Engineer: The starting design is an antibody Fv against the plasmid stabilization system protein ParE.

Target: MYRISITAQAQAEADAAYAWMYEHISPIFAEKWYQQLFENIETLTRHPNRCPIASESHKFPVEIRELLYGRSKHSKHRILFTVADDVVQILYVRHTARDEEES

Starting design: VH: EVQLQESGPSLVKPSQTLSLTCSVTGDSVTRRGWSWIRKFPGNKLEYMGYISILGNTYYHPSLKSRISITRDTSKNQHYLQLSSVTTEDTATYYCANLQLDYWGEGTLVTVSA VL: DIVLTQSPATLSVTPGDSVSLSCRASQSVSDFLHWYQQKSHESPRLLIKYAKTLASGIPSRFSGSGSGTDFTLSINSVETEDFGMYFCQQGKRLPVTFGGGTKLEIK

The predicted pose of the binder on its target:
Amino acid sequence: MYRISITAQAQAEADAAYAWMYEHISPIFAEKWYQQLFENIETLTRHPNRCPIASESHKFPVEIRELLYGRSKHSKHRILFTVADDVVQILYVRHTARDEEES
Amino acid sequence: EVQLQESGPSLVKPSQTLSLTCSVTGDSVTRRGWSWIRKFPGNKLEYMGYISILGNTYYHPSLKSRISITRDTSKNQHYLQLSSVTTEDTATYYCANLQLDYWGEGTLVTVSA
Amino acid sequence: DIVLTQSPATLSVTPGDSVSLSCRASQSVSDFLHWYQQKSHESPRLLIKYAKTLASGIPSRFSGSGSGTDFTLSINSVETEDFGMYFCQQGKRLPVTFGGGTKLEIK
């Protein structure tokens, strides 16, 4: 059983995504997205290594894995994390289309 | 398999506070956001507001001065309070999850002297 | 507030008929339009979410179409259990709003 640790960066990215969806998609959609985000993060307390290694993992000093979250174009995000000992550290929450455009 | 059940008085006098309870079974009240909706005579539905997973609330602007939505994790319940009621608040009140996928059975509340 | 206008207000049909129910929004709601059925003495039941997606457990004779401002709920070959009220609901903007309903009744 792993403990979850959410970095300030991951929390900020989650909040920014929420605010954007609230404004540009729908308030109810944004609230549901936020609720489900934490539900998905919580699944990483069990078997986090089931998640594939992220394609950009080689750019980090530690192994980075990804959990895809969301079913629709509006809400599809990557939860990027690393596992150290009994801790899953949530590093980033990023929209999948955003990954194609950024360094 | 989440189930919702409204409870509270069926009759409330004008100027009093209407207090309703939604009992949640099959999940924790803190794992989801919750909404309240009412249906007036004549089949008009009005969305009243929600409480989010983080405990943040939204209230319909026409009700904002009179409404309160809260929750109690120890009892696995969430609540609606509507103050200063008039006969125009007579309606069937429903609780539902945030996005309105599943609803309680509803409870008729009549406001009458 | 976004006003949802449902038409017709009442639709009288014989079982086996195919019908369409209209919902028009006063401004675009994109695809954040949902359909509910409510029978006498029951709670609303979600039929269609996001304009077109059939909710879990709903018979395939129900379908939804449209986006933006004009939406349609279709029932192919109405069954006796389908009679009742139908409401559309938008979740694009707060406050959430509902249409006035269409009553589907036996002819």

How does it sit?

Analyst: The model cannot place it on ParE with confidence. Every structure and outcome here is a prediction, with no measured affinity behind it. H: and L: mark the binder's heavy and light chains, unprefixed residues belong to the target, and numbering runs sequentially along each chain.

Engineer: What happens with H:I53->N in CDR-H2 and H:L98->Y in CDR-H3?

Analyst: Neither original residue has a known partner. The variant ranks worse than the start and also lacks a reliable pose, so contacts offer no explanation.

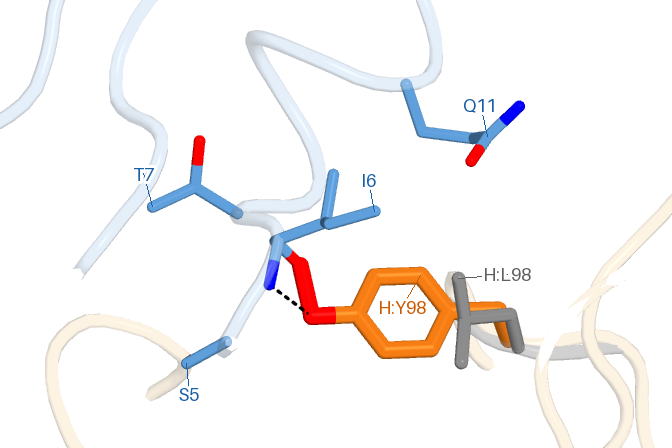
H:L98->Y near S5, I6, T7 and Q11, with the old binder laid onto the new pose; close-ups show old side chains gray, new ones orange and target residues blue. The close-ups each come from a single predicted structure, whose polar contacts are dashed; the text goes by what most predictions agree on, which may be fewer bonds.

Engineer: And L:D31->S, removing a negative charge from CDR-L1?

Analyst: The aspartate has no established contacts. By the model, this variant is less likely to bind. Its placement stays uncertain, and the start remains the running best.

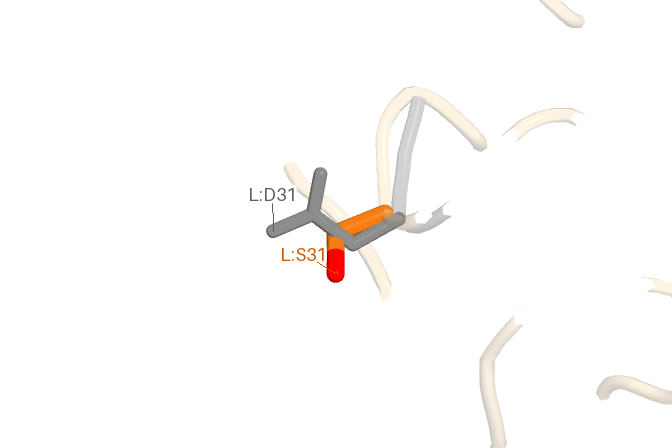
L:D31->S, with the old binder laid onto the new pose and no target residue close enough to draw.

Engineer: What about H:Y50->W in CDR-H2 with L:K92->V in CDR-L3?

Analyst: Again, neither has an identifiable partner beforehand. The pair ranks worse, with no dependable pose to show why.

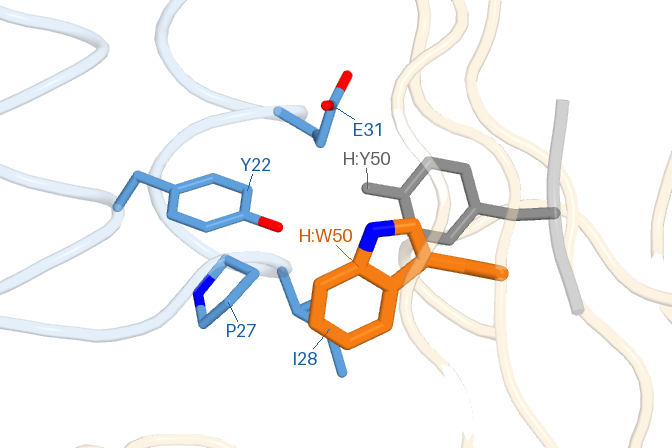
H:Y50->W with Y22, P27, I28 and E31.

Engineer: How does L:G91->D in CDR-L3 fare?

Analyst: The glycine has no assignable contacts. The variant ranks far better and becomes the running best. The binder now has a defined pose, with L:D91 against I28 and its backbone hydrogen-bonded to S26. Glycine could offer that backbone bond too, so the gain may come from a less flexible loop, along with the added packing.

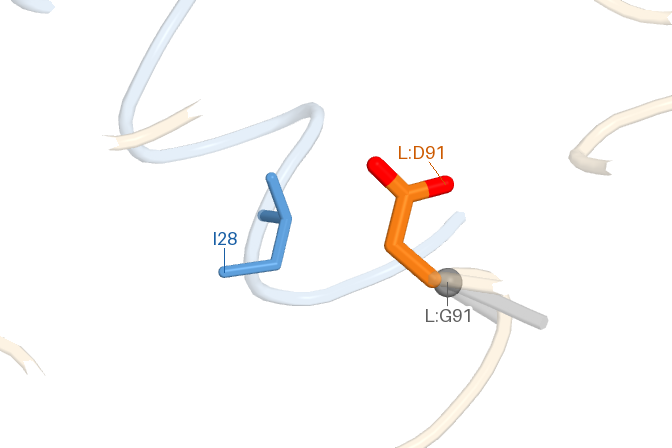
L:G91->D beside I28.

Engineer: In the same loop, L:L94 rests on P27 and I28. What does L:L94->F do?

Analyst: The modelled interface deteriorates. The ring keeps those partners, while H:S52 gains a hydrogen bond to E31 and H:L54 reaches Y18. However, L:F32 loses S26, L:V96 loses I28, and the H:Y50 bond to E31 breaks. The extra bulk probably shifts the binder, so leucine stays.

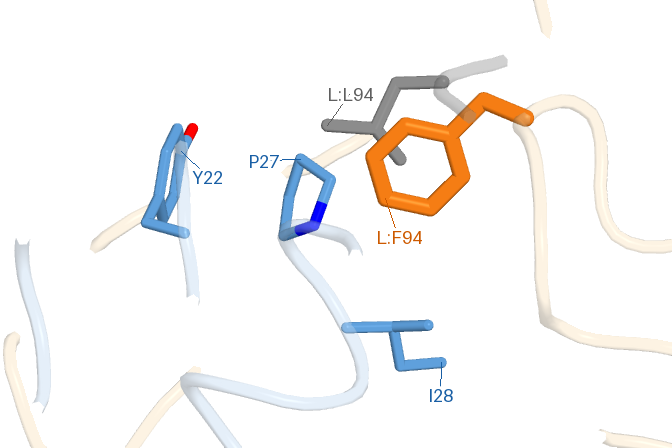
L:L94->F with Y22, P27 and I28.

Engineer: H:L98 touches E31, and L:F32 in CDR-L1 lies across I25, S26 and F29. What about H:L98->R with L:F32->Q?

Analyst: That is far less likely to bind, by the model, and the pose becomes unreliable. Arginine might seem suited to E31, but no such pairing is established. Either its bulk or the loss of the ring from a hydrophobic patch could be responsible.

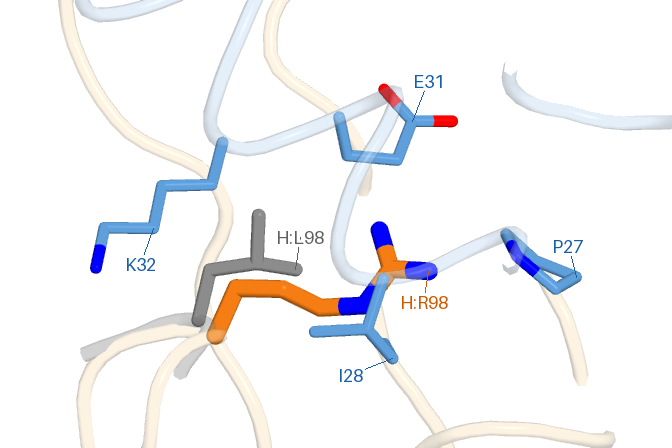
H:L98->R with P27, I28, E31 and K32, the variant laid onto the earlier design's pose.

Engineer: Suppose L:F32->T comes with L:D91->Y, changing both the ring on I25, S26 and F29 and the residue meeting S26 and I28?

Analyst: It ranks far worse, and the model can no longer place it confidently. An aromatic at L:91 does not appear to replace the one at L:32, though either mutation could be harmful.

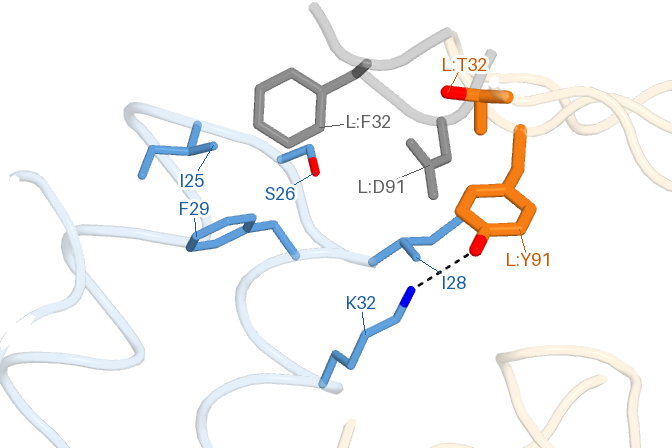
L:D91->Y and L:F32->T with I25, S26, I28, F29 and K32.

Engineer: H:L54 in CDR-H2 leans on Y34, while H:D101 in CDR-H3 has no consistent partner. What about H:L54->K with H:D101->E?

Analyst: The modelled interface improves, and both mutations join the running best. H:K54 still lies against Y34 and forms a salt bridge with D15, while H:E101 forms one with K32. H:Q99 gains I28, although hydrogen bonds from H:Y50 to E31 and the H:G33 backbone to Q35 disappear. Longer side chains reaching opposite charges plausibly explain the gain, but their shares cannot be separated.

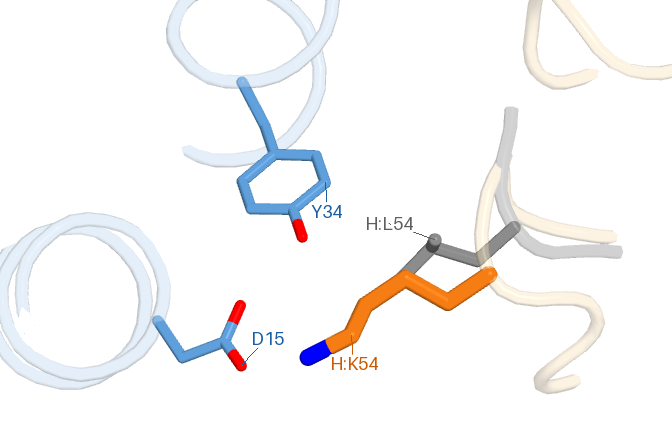
H:L54->K with D15 and Y34.

Engineer: What if the lysine moves over, through H:I53->K and H:K54->L? H:I53 sits on Y34 and Q35, and H:K54 meets D15 and Y34.

Analyst: The variant ranks far worse. H:K53 touches Q35 and F38 without a charge partner, and H:L54 keeps only Y34. The D15 bridge goes, as does the one from H:E101 to K32. The positive charge seems useful only where it can reach an acid.

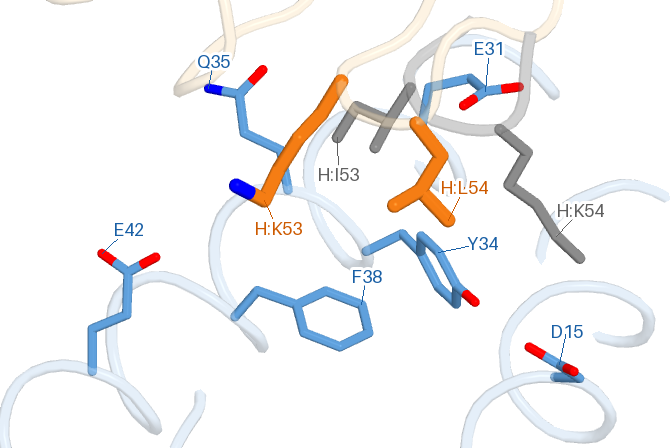
H:I53->K and H:K54->L with D15, E31, Y34, Q35, F38 and E42.

Engineer: How about L:F32->Y, on the I25, S26 and F29 patch, with L:Y50->E in CDR-L2, where the tyrosine only grazes F29?

Analyst: The model finds it less likely to bind. L:Y32 holds I25 and F29 but loses S26, and L:E50 bridges to K32. Since the running best already pairs K32 with H:E101, another acid may add too little to offset the altered packing.

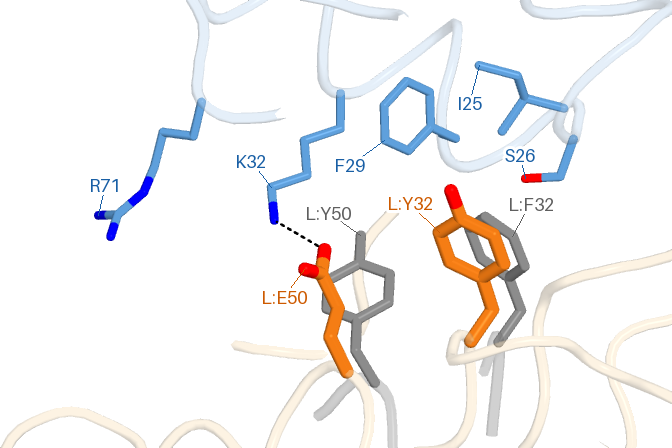
L:F32->Y and L:Y50->E with I25, S26, F29, K32 and R71.

Engineer: And L:F32->S with L:D91->L, at the positions covering I25, S26, I28 and F29?

Analyst: That ranks far worse, with no trustworthy pose. Leucine could in principle suit I28, but serine offers little surface for I25 and F29. The pairing leaves the effect of L:91 unresolved.

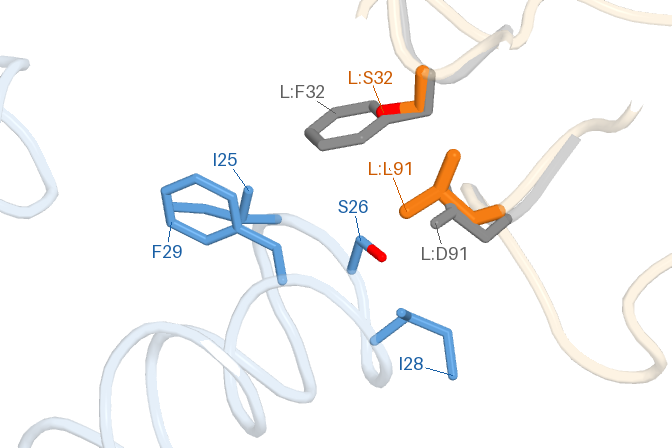
L:D91->L and L:F32->S with I25, S26, I28 and F29, the variant laid onto the earlier design's pose.

Engineer: What does L:F32->N do alone, at that same contact with I25, S26 and F29?

Analyst: The modelled interface deteriorates sharply, and asparagine keeps no lasting contact with ParE. This isolates the position: a small polar group apparently cannot stand in for the ring. That could also account for the outcomes with glutamine, threonine and serine, and fits the milder decline with tyrosine.

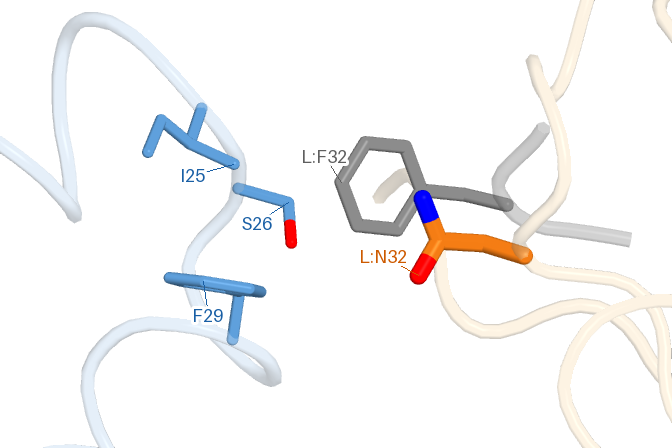
L:F32->N with I25, S26 and F29.

Engineer: H:Q99 in CDR-H3 lies against I28 and K32. What about H:Q99->F?

Analyst: It ranks about the same, so glutamine stays. The ring leaves I28 and touches E31, K32 and Q35, while the hydrogen bonds from H:G33 and H:Y50 return. The gains and losses seem to cancel.

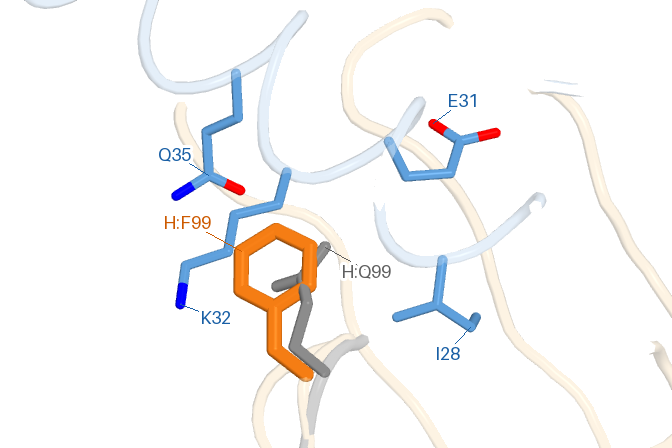
H:Q99->F with I28, E31, K32 and Q35.

Engineer: H:R32 in CDR-H1 touches Q35 and bridges to E39, and H:Y50 rests on I28. How do H:R32->Q and H:Y50->W fare?

Analyst: Together they are far less likely to bind, by the model. The new residues keep Q35 and I28 respectively, but the E39 bridge vanishes and H:Q99 loses I28. Lost charge or crowding by tryptophan could explain it; neither is tested alone.

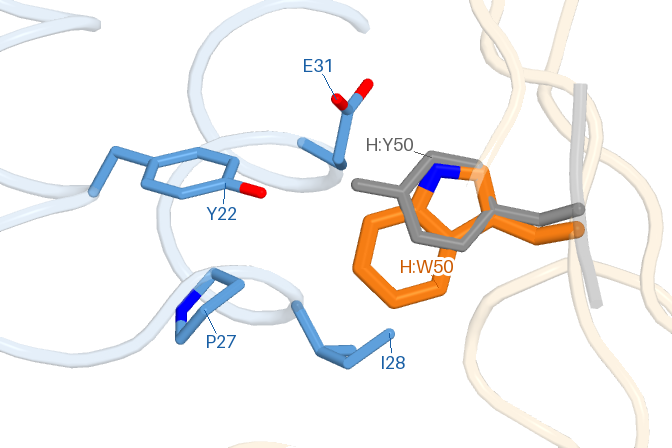
H:Y50->W with Y22, P27, I28 and E31.

Engineer: In CDR-H2, H:S52 just brushes E31, and H:I53 covers Y34 and Q35. What about H:S52->K with H:I53->R?

Analyst: The pair ranks far worse. H:K52 bridges to E31 and hydrogen-bonds to Y18, but H:R53 trades its partners for F38. H:L98 and H:Q99 both lose I28, and H:E101 loses K32. The long side chains may pry CDR-H3 away, costing more than the new bonds return.

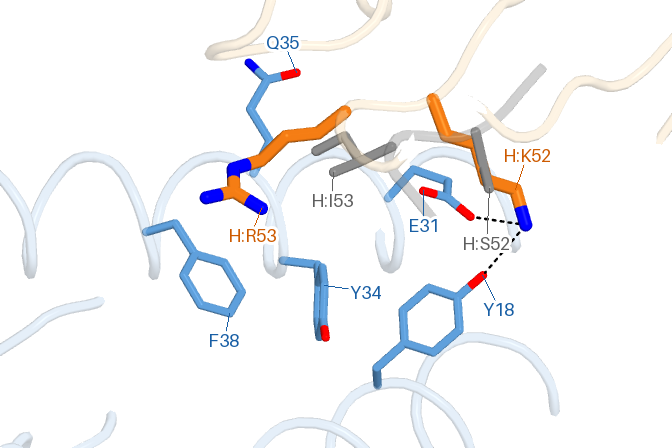
H:I53->R and H:S52->K with Y18, E31, Y34, Q35 and F38.

Engineer: And H:S52->A with H:L98->V? The serine skims E31, while the leucine touches I28 and E31.

Analyst: The modelled interface improves, making this the running best. Both new residues keep the old contacts, and H:I53 now meets E31, including through a hydrogen bond from its own backbone. Smaller side chains perhaps let the heavy chain settle closer, though neither earns separate credit. The gain comes despite H:R32 approaching the similarly charged K32.

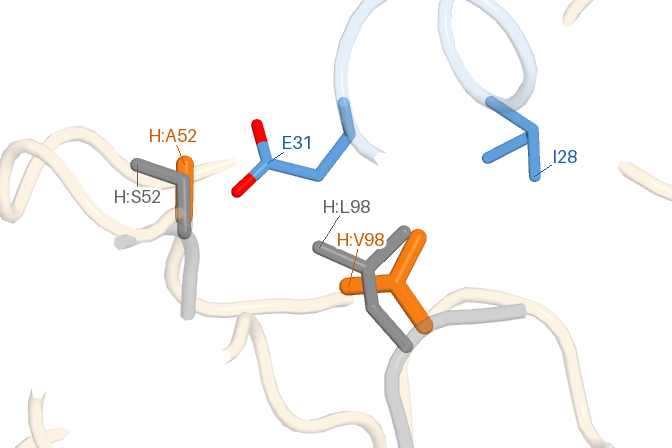
H:L98->V and H:S52->A with I28 and E31.

Engineer: What about H:K54->F with L:K92->H? The first lysine meets D15 and Y34, and the second hydrogen-bonds to the I25 backbone.

Analyst: It ranks far worse. L:H92 preserves the backbone bond, and H:F54 lies on Y34 and F38, but the D15 bridge is gone. H:I53 also loses E31, which H:Y50 now touches. I suspect the lost charge, as with leucine at H:54, though histidine may contribute.

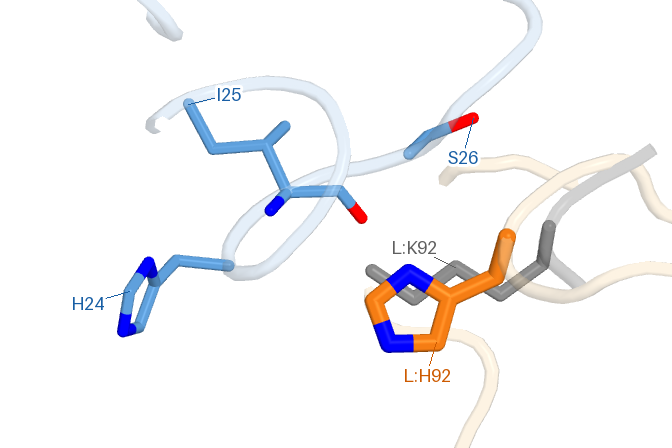
L:K92->H with H24, I25 and S26.

Engineer: Which design comes out best overall?

Analyst: The one carrying L:G91->D, H:L54->K, H:D101->E, H:S52->A and H:L98->V. It ranks far better than the start, with a confidently predicted interface.

Final design: VH: EVQLQESGPSLVKPSQTLSLTCSVTGDSVTRRGWSWIRKFPGNKLEYMGYIAIKGNTYYHPSLKSRISITRDTSKNQHYLQLSSVTTEDTATYYCANVQLEYWGEGTLVTVSA VL: DIVLTQSPATLSVTPGDSVSLSCRASQSVSDFLHWYQQKSHESPRLLIKYAKTLASGIPSRFSGSGSGTDFTLSINSVETEDFGMYFCQQDKRLPVTFGGGTKLEIK

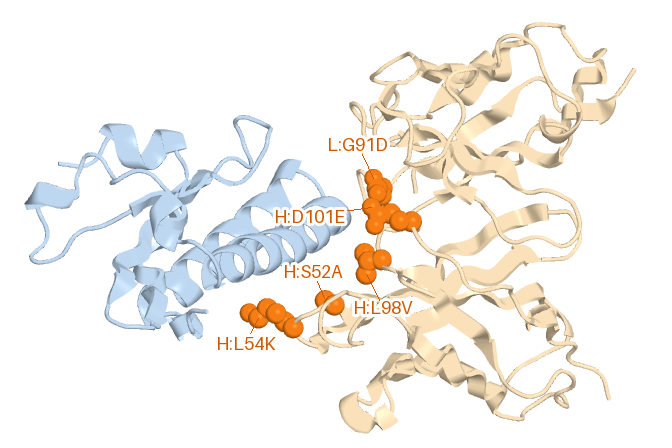
The whole final complex, with the target pale blue, the binder pale orange and side chains that differ from the start as orange spheres.

Engineer: What does ParE want from a binder?

Analyst: The predictions favor close packing over the stretch from I25 to F29, mostly on a helix and including the loop residue S26. L:F32 supplies an aromatic ring for I25, S26 and F29, while L:L94 covers P27. Around I28 gather L:D91, L:V96, H:Y50, H:V98 and H:Q99. Aspartate at L:91 gives the clearest gain from a single mutation, and its backbone bond to S26 sits beside the bond from L:K92 to the I25 backbone.

Along the helix, the predictions favor compact residues at H:52 and H:98 near E31, and isoleucine at H:53 against E31, Y34 and Q35. They also favor opposite charges within reach: H:K54 for D15 and H:E101 for K32. The untested H:R31 adds a bridge to E42. H:99 tolerates either glutamine or phenylalanine.

The things to avoid are small polar residues at L:32 and a bulky ring at L:94. Judging from paired mutations, long basic residues at H:52 and H:53, tryptophan at H:50, and hydrophobic replacements for H:K54 are also disfavored. In these predictions, a new salt bridge appears to help only when the surrounding packing survives.